# Side-chain swaps in a minibinder against SpsF

The target is the bacterial spore coat polysaccharide biosynthesis protein SpsF: MEFGANIGLNLRALKLLYPEQNQYAVEINSDAAGELRKHLRPENVFETSILEFEPLKASQGGCELVLIKGVLIHMDPEVLEQVYARLYEATRRYLMVCEYYNPTPVSVDYRGHKNRLFKRDFCGEILDLYPSLQLIDYGFMYHRDPGFPQDDVTWFLMERR

The starting design is a 63-residue minibinder: SLEEYFEKILKLLSSILSDETLSKLVKQFEDGELKSEEEINNVAQIIKIFVKSNKYLDKVLKR

The predicted pose of the binder on its target:
Amino acid sequence: MEFGANIGLNLRALKLLYPEQNQYAVEINSDAAGELRKHLRPENVFETSILEFEPLKASQGGCELVLIKGVLIHMDPEVLEQVYARLYEATRRYLMVCEYYNPTPVSVDYRGHKNRLFKRDFCGEILDLYPSLQLIDYGFMYHRDPGFPQDDVTWFLMERR
Amino acid sequence: SLEEYFEKILKLLSSILSDETLSKLVKQFEDGELKSEEEINNVAQIIKIFVKSNKYLDKVLKR
């Protein structure tokens, strides 16, 4: 399941690696949700906000893999604990968080707009709230990588035990 | 060109993906599903992240 799936580029990439898996998407934008329905079963596309989404009603006890990428950094810090609850409720086994990282909370201007991007230790905050999650792997995608020179991204893989 | 950029990224991914998976990625591009360098980069980033994580995920997701 991907939270904030947009038009589904991440889910389509995952389909190449795991073609036998049913995919689920949470996306609030109606045009993007329409695009998702071209590649996913319509009943697996949840056109709603993350805050209003109810993972336990939407799936049979959650998903084996939950992904969130480039979403938490845009959310108001005041709602993060509620978003973390939705991610945890959806996670039967693995939770993958792919965001910009900072060891402490900072806000950064984004495309000329003040305080529109929030960097922090999202994984650490999730681990502190949910003791049944364990960090099992993590890594760094570097902007000077010869094949992928874009933004730095940190990924964290957690397992629900 | 977008085609030249895609071929560059495809060459870099060829060391970590099977020929079958590479062929499916080429089909996505030929079908017009990847419309910019940014979209190609997003696909490549996800592939790299999940290939690095495969020792945990393959046991569950490749059944």
């Amino acid at each position: 399941m991907e939270f904030g799936a947009n038009i589904g580029l991440n889910l389509r990439a995952l389909k190449l690696l795991y073609p036998e898996q049913n995919q689920y998407a949470v996306e609030i934008n109606s045009d993007a949700a329409g695009e998702l329905r071209k590649h996913l079963r319509p009943e697996n596309v949840f056109e709603t906000s993350i805050l209003e989404f109810e993972p336990l009603k939407a799936s049979q006890g959650g998903c084996e893999l939950v992904l969130i990428k480039g979403v938490l950094i845009h959310m108001d810090p005041e709602v993060l604990e509620q978003v973390y609850a939705r991610l945890y409720e959806a996670t039967r086994r693995y939770l993958m968080v792919c965001e910009y990282y900072n060891p402490t909370p900072v806000s950064v201007d984004y495309r000329g707009h003040k305080n529109r991007l929030f960097k922090r230790d999202f994984c650490g905050e999730i681990l502190d709230l949910y003791p049944s999650l364990q960090l099992i792997d993590y890594g760094f995608m570097y902007h000077r990588d010869p094949g992928f020179p874009q933004d730095d991204v940190t990924w964290f893989l957690m397992e629900r035990r | 060109s977008l085609e030249e950029y895609f071929e560059k990224i495809l060459k870099l991914l060829s060391s970590i993906l099977s020929d079958e998976t590479l062929s499916k990625l080429v089909k996505q591009f030929e079908d017009g599903e990847l419309k910019s360098e940014e979209e190609i980069n997003n696909v490549a980033q996800i592939i790299k992240i999940f290939v690095k994580s495969n020792k945990y995920l393959d046991k569950v997701l490749k059944r």

However plausible they look, the structures and binding effects here are computed, not measured.

The site on SpsF includes a helical stretch (L9 to L17) followed by Y18, a largely hydrophobic sheet (including L65, L67, Y94, M96, M141 and W155), and a loop carrying D145, F148 and Q150. The binder lays helix 3 across this surface, with helix 2 beside target R12 and L16 and helix 1 near target G147. Every swap is in the binder, and each variant is compared with its parent, the best design up to that point.

## N41->D, N42->Q and L61->F

With N41->D, N42->Q and L61->F together, predicted affinity increases. On helix 3, D41 makes a backbone hydrogen bond to target Q150, while the longer Q42 reaches target L9 and hydrogen-bonds to N10. In the binder's tail, F61 keeps leucine's packing against target Y18, Q21 and L65 and adds E64, though a backbone hydrogen bond to Q21 goes. Any of the swaps could be responsible, and all three carry forward.

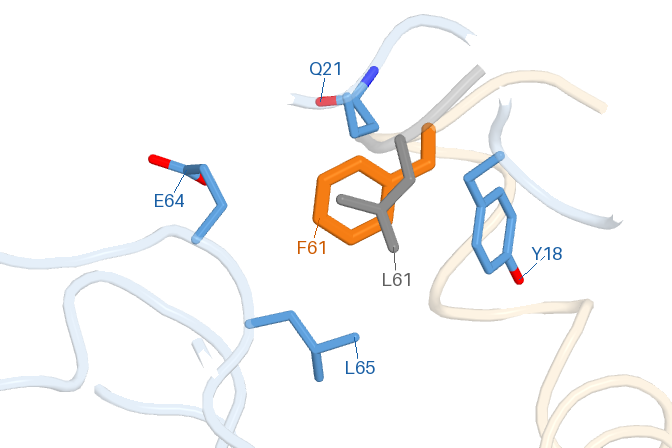
L61->F, with the old side chain in gray, the new one in orange, and target Y18, Q21, E64 and L65 in blue. These views use one predicted model apiece and draw its polar contacts as dashes; only those that persist from model to model count as bonds in the text.

## I47->W and R63->N

Combining I47->W and R63->N leaves predicted affinity about the same. On helix 3, W47 spreads from target A13 onto L16 and L17, but binder T21, L25 and Q28 all lose L16. The terminal N63 gives up arginine's contacts with target L17 and Y18. Gains and losses may cancel, and the parent stays.

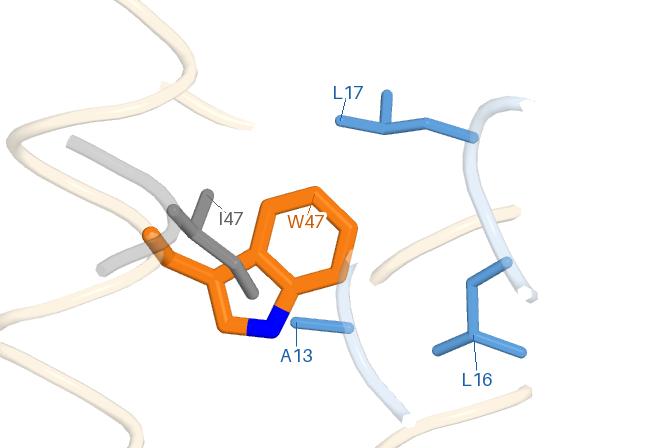
I47->W beside target A13, L16 and L17.

## Q28->E, F50->R and F61->L

The variant with Q28->E, F50->R and F61->L is predicted to bind far worse and is dropped. E28 trades target L16 for a salt bridge with R12, and L61 restores the starting residue. On helix 3, R50 leaves the patch of target L14, L65, L67 and M96 for L17 and Y18. That greasy patch is a poor home for a charge, making R50 the likeliest culprit, although it is not tested alone.

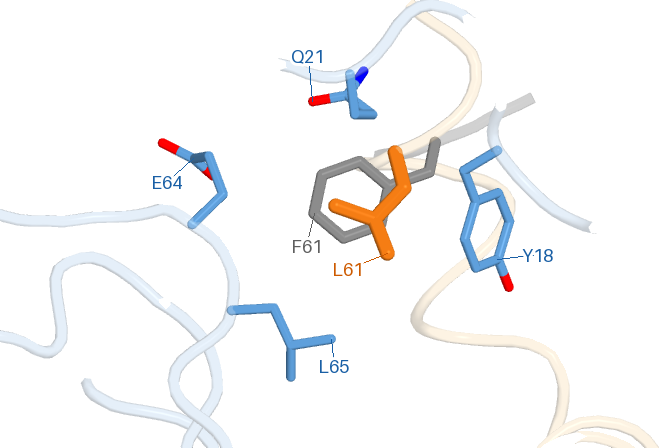
F61->L among target Y18, Q21, E64 and L65.

## T21->A and K48->R

Pairing T21->A with K48->R is expected to enhance affinity. On helix 3, R48 keeps lysine's packing on target M141 and F148 and its salt bridge to D145, adding hydrogen bonds to Q150 and the F148 backbone. On helix 2, A21 only grazes target L16, where threonine rested. Arginine's extra donors may explain the gain, but the effects cannot be separated. Both swaps join the parent.

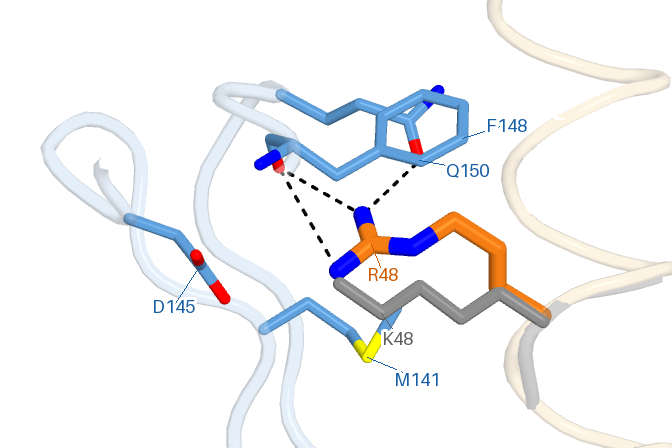
K48->R with target M141, D145, F148 and Q150.

## Q28->Y

Predicted affinity increases with Q28->Y alone. The parent's glutamine, on helix 2, lies against target R12. Tyrosine covers both R12 and L16 and hydrogen-bonds to the R12 backbone. A broad ring probably suits the surface formed by leucine and arginine's aliphatic stem. Y28 is kept.

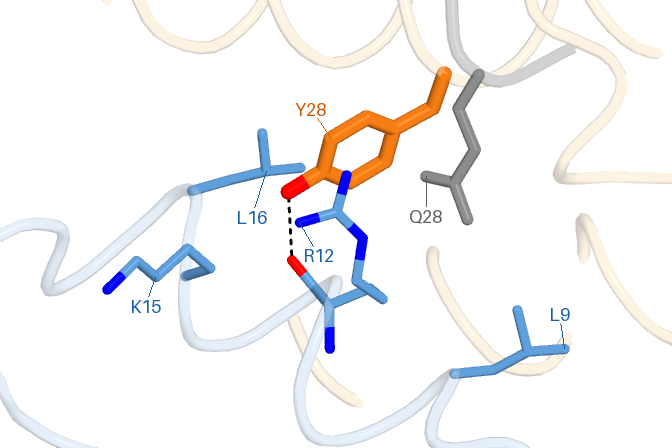
Q28->Y near target L9, R12, K15 and L16.

## I46->M

The I46->M variant is predicted to bind better and becomes the parent. This helix 3 position still touches target N10 and K69, but exchanges A13 and L14 for L67 in the sheet. Unbranched, flexible methionine may reach that surface more comfortably. Elsewhere, binder I47 regains target A13, while binder R48 loses its hydrogen bond to the target F148 backbone.

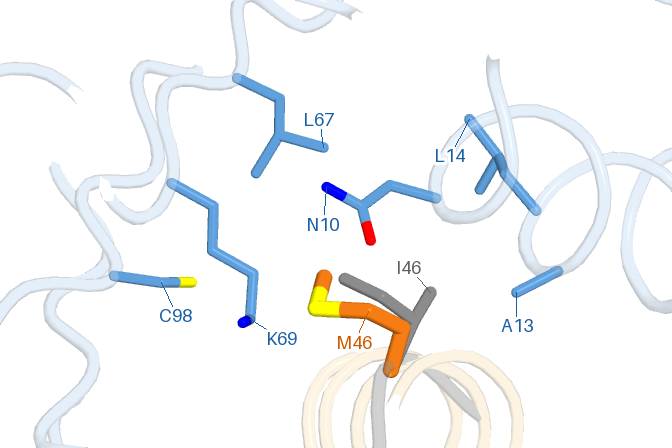
I46->M amid target N10, A13, L14, L67, K69 and C98.

## R48->Q

R48->Q has little effect on predicted affinity. Glutamine loses the salt bridge to target D145, but still lies against M141 and F148 and hydrogen-bonds to Q150. The charge therefore seems dispensable when packing and a polar contact remain. The parent retains R48.

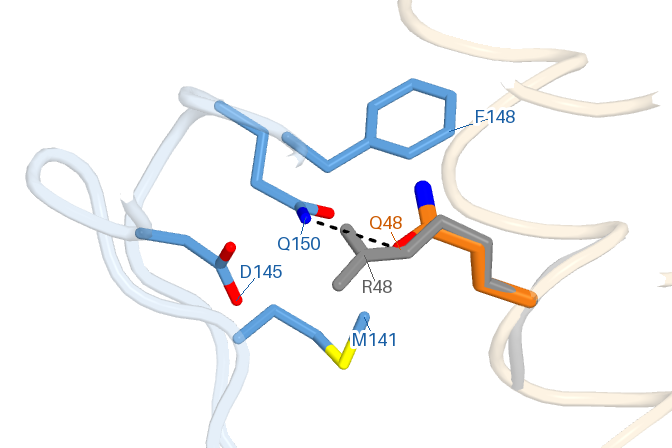
R48->Q beside target M141, D145, F148 and Q150.

## L13->G and L25->I

Together, L13->G and L25->I are expected to reduce affinity sharply, and neither is kept. On helix 2, I25 meets target L16 as leucine does, whereas G13 on helix 1 loses target F148. Binder Y28 also loses its hydrogen bond to target R12. Glycine removes a hydrophobic side chain and tends to destabilize helices, so it is the more probable cause.

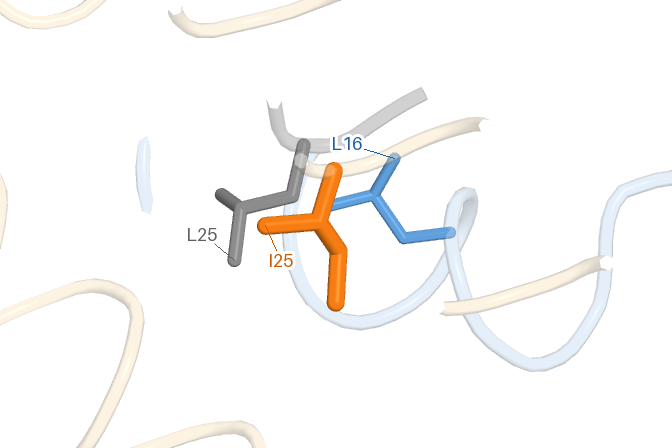
L25->I against target L16.

## V51->N and Y56->R

With V51->N and Y56->R, both on helix 3, predicted affinity decreases. N51 lets go of target L17. R56 finds a salt bridge with target E159, but forfeits tyrosine's packing on Y94, I136, D137 and L157 and the hydrogen bonds to Y94 and I136. The ion pair apparently cannot repay the combined losses, so the parent stands.

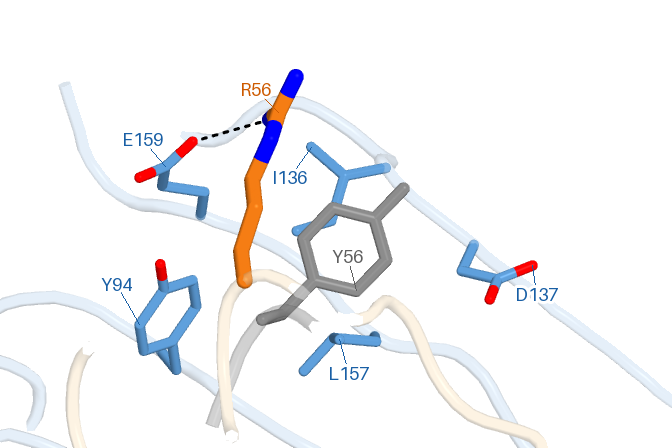
Y56->R with target Y94, I136, D137, L157 and E159.

## E33->D and E39->L

The variant carrying E33->D and E39->L is predicted to bind about as well as the parent. In a binder loop, the shorter D33 preserves the salt bridge with target R12 but loses the hydrogen bond to target H39. On helix 3, L39 touches target L9 just as glutamate does, so extra hydrophobicity seems to buy little. Neither swap is adopted.

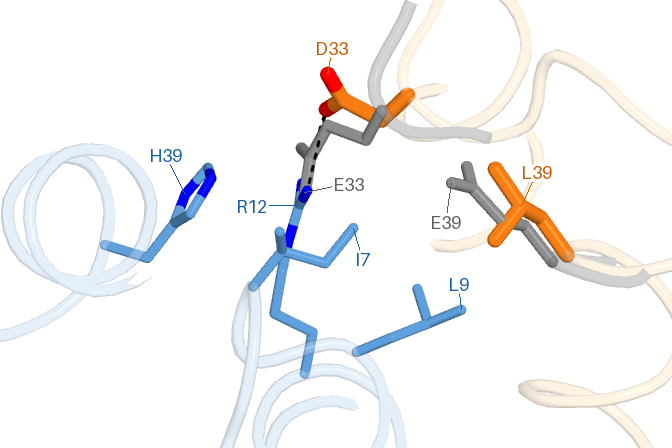
E33->D and E39->L near target I7, L9, R12 and H39.

## Y28->W

Predicted affinity holds steady with Y28->W. Tryptophan covers target R12 and L16 and adds L9, but lacks tyrosine's hydrogen bond, and binder I47 loses target A13 and L16. Since either ring serves, aromatic packing may matter more than that particular bond. Y28 stays.

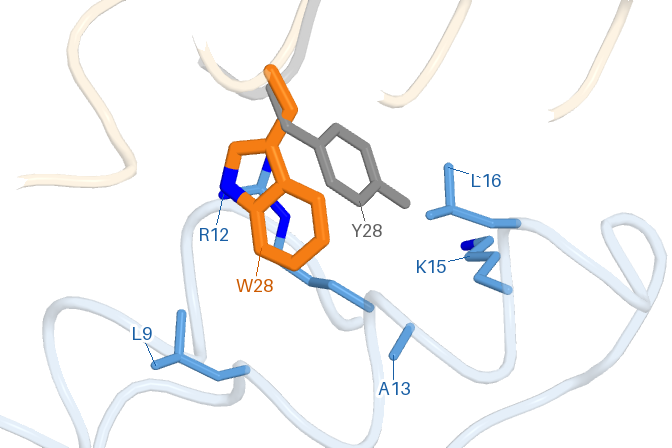
Y28->W alongside target L9, R12, A13, K15 and L16.

## L12->E and L34->I

Making L12->E and L34->I leaves predicted affinity essentially unchanged. On helix 1, E12 maintains leucine's contacts with target G147 and F148, while binder loop position 34 only brushes target L9 with either residue. Both positions look peripheral, which could explain why a charge is tolerated at 12. The parent is retained.

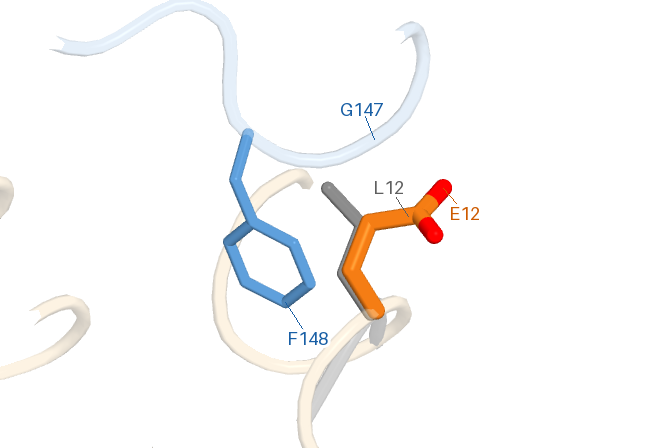
L12->E next to target G147 and F148.

## R63->M

R63->M is expected to reduce affinity and is set aside. The terminal arginine rests on target Y18, whereas methionine finds no lasting partner. Farther away, binder Y28 loses target L16 and its hydrogen bond to R12. The earlier variant containing N63 also loses the Y18 contact without a net penalty, so that contact alone does not explain this result.

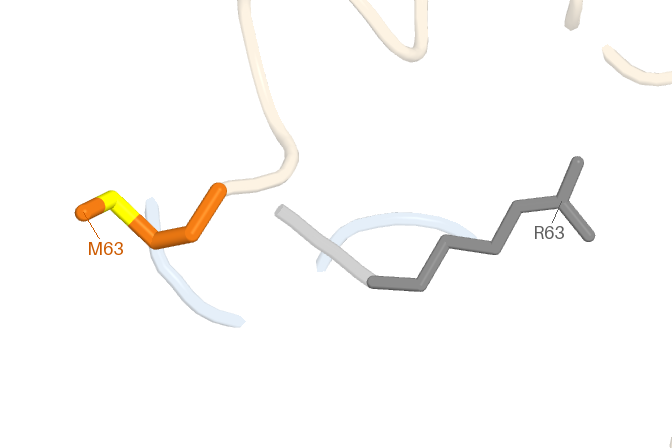
R63->M, with the old binder overlaid on the new pose and no target residue near enough to draw.

## L57->R

The L57->R variant is predicted to bind worse. Leucine, late in helix 3, sits against target Y18 and L65, while arginine settles on nothing. Binder F50 also loses target A13 and L17. A long, charged side chain probably fits this nonpolar spot poorly and disturbs nearby packing. L57 remains.

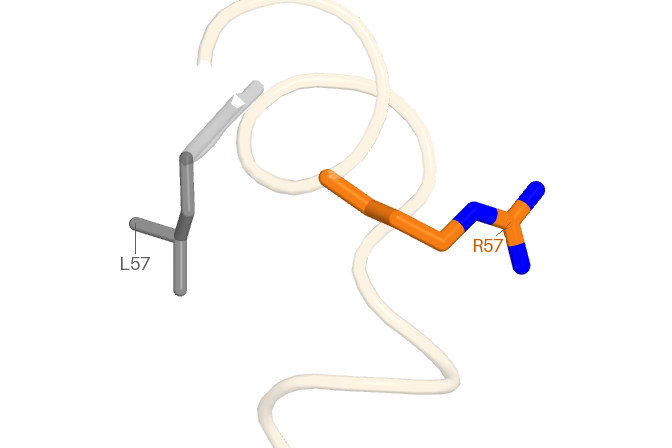
L57->R, with the old binder superimposed on the new pose and no target residue within drawing range.

## Y28->T, E39->A and L57->A

When Y28->T, E39->A and L57->A are combined, predicted affinity decreases steeply. T28 loses target L16 and the hydrogen bond to R12, A39 hardly reaches target L9, and A57 comes off target Y18 and L65. All three side chains shrink, so lost packing is a reasonable explanation, though each swap's share is unknown. None carries forward.

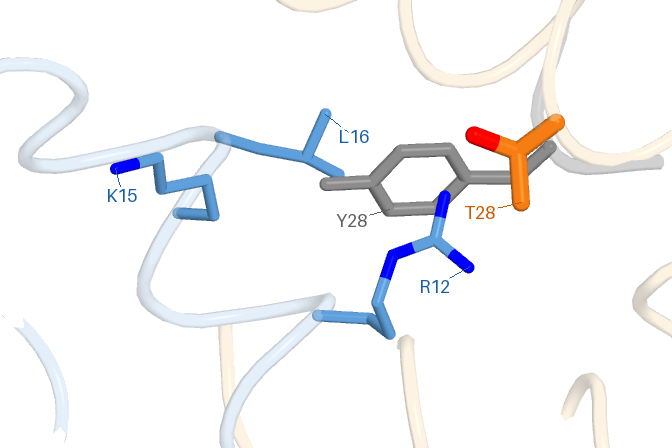
Y28->T by target R12, K15 and L16.

## E33->G and K62->L

E33->G with K62->L is expected to reduce affinity, so the parent stays. G33 loses both the salt bridge to target R12 and the hydrogen bond to target H39, while L62 in the tail gains packing on target Y18. Binder Y28 also loosens its hold. Given that the D33 variant is tolerated, the missing acid or a floppier loop may be responsible.

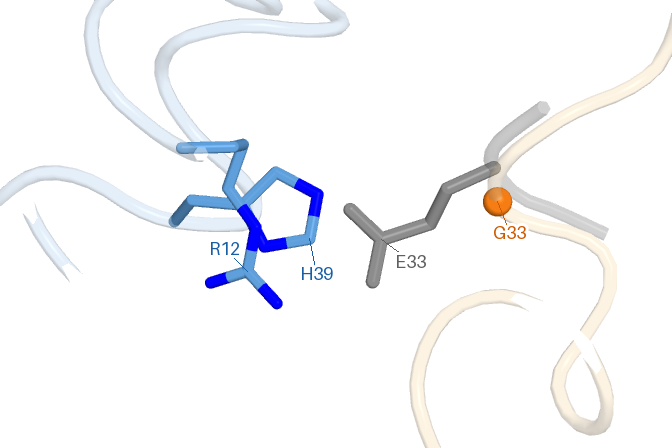
E33->G near target R12 and H39.

## N54->E and F61->E

With N54->E and F61->E, the design is predicted to bind much worse. On helix 3, E54 loses asparagine's hydrogen bond to target Y18. E61 abandons the ring's whole patch of target Y18, Q21, E64 and L65. Repulsion from target E64 could compound the lost packing, although neither swap is isolated. Both are discarded.

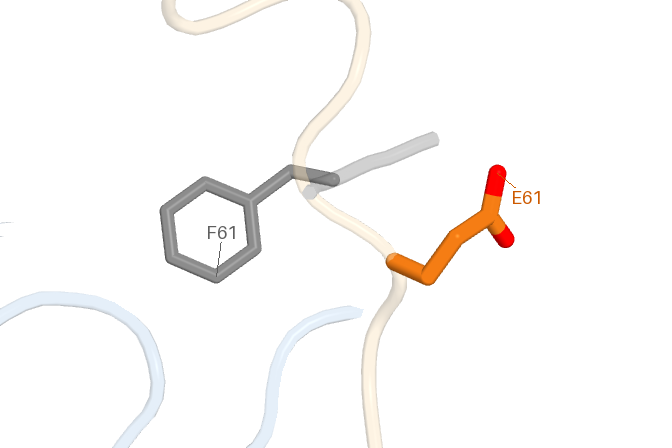
F61->E, with the old binder aligned to the new pose and no target residue close enough to show.

## R48->F and Y56->M

R48->F plus Y56->M is expected to reduce affinity greatly, and the parent is kept. F48 holds target F148 but loses M141 and the D145 salt bridge. M56 merely skims target Y94, giving up tyrosine's packing and hydrogen bonds. Both variants that replace binder Y56 fare poorly, suggesting that it matters, though each includes another swap.

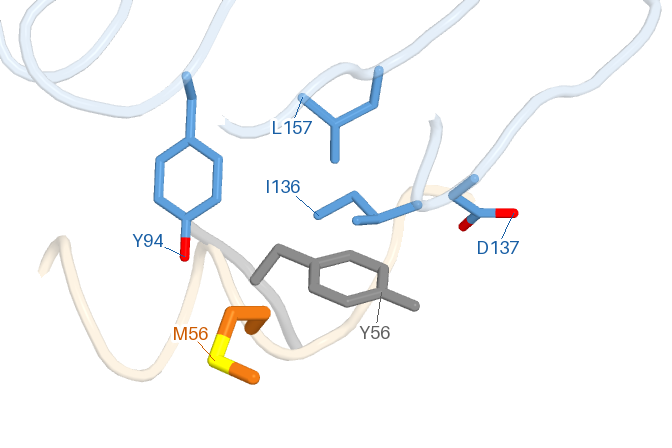
Y56->M with target Y94, I136, D137 and L157.

## The resulting design and what SpsF wants

The best design carries T21->A, Q28->Y, N41->D, N42->Q, I46->M, K48->R and L61->F, and is predicted to bind far better than the starting one.

Its sequence is: SLEEYFEKILKLLSSILSDEALSKLVKYFEDGELKSEEEIDQVAQMIRIFVKSNKYLDKVFKR

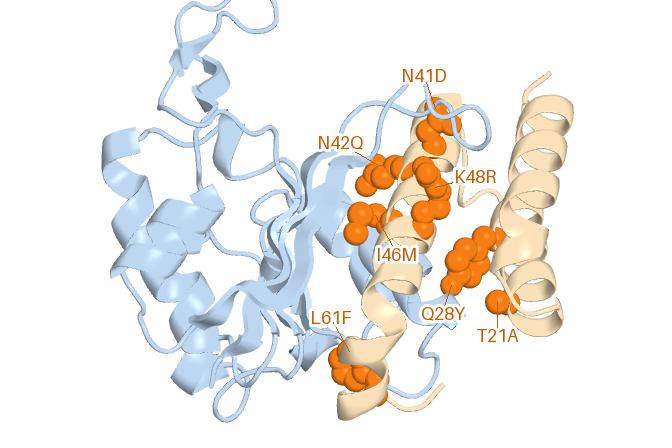
The final complex, with the target in pale blue, the binder in pale orange and side chains that differ from the start as orange spheres.

The predictions favor a hydrophobic face running along helix 3 into the tail. Binder M46 reaches target L67, I49 and F50 meet target M96, Y56 lies on target Y94 and I136, and L57 and F61 share target Y18 and L65. On helix 2, they favor an aromatic ring at 28 across target R12 and L16. The clearest evidence is for binder M46 and Y28, which each raise predicted affinity alone, and for L57 over arginine. Support for F50, Y56 and F61 comes from combined swaps, and for I49 only from its contacts.

Around that core, the models favor an acid at binder position 33 facing target R12, and a long polar side chain at 48, arginine or glutamine, against target M141 and F148. Binder D41, Q42 and A21 belong to improved variants, but their own contributions are unknown. Positions 12, 34 and 39 appear to allow some variation.

The changes to avoid, according to the predictions, are charges at binder positions 50, 56, 57 and 61, glycine at 13 or 33, small side chains at 28 and 57, and methionine at 56 or 63, though most of these are seen only in combination. In these variants, a new salt bridge never makes up for the hydrophobic packing lost alongside it.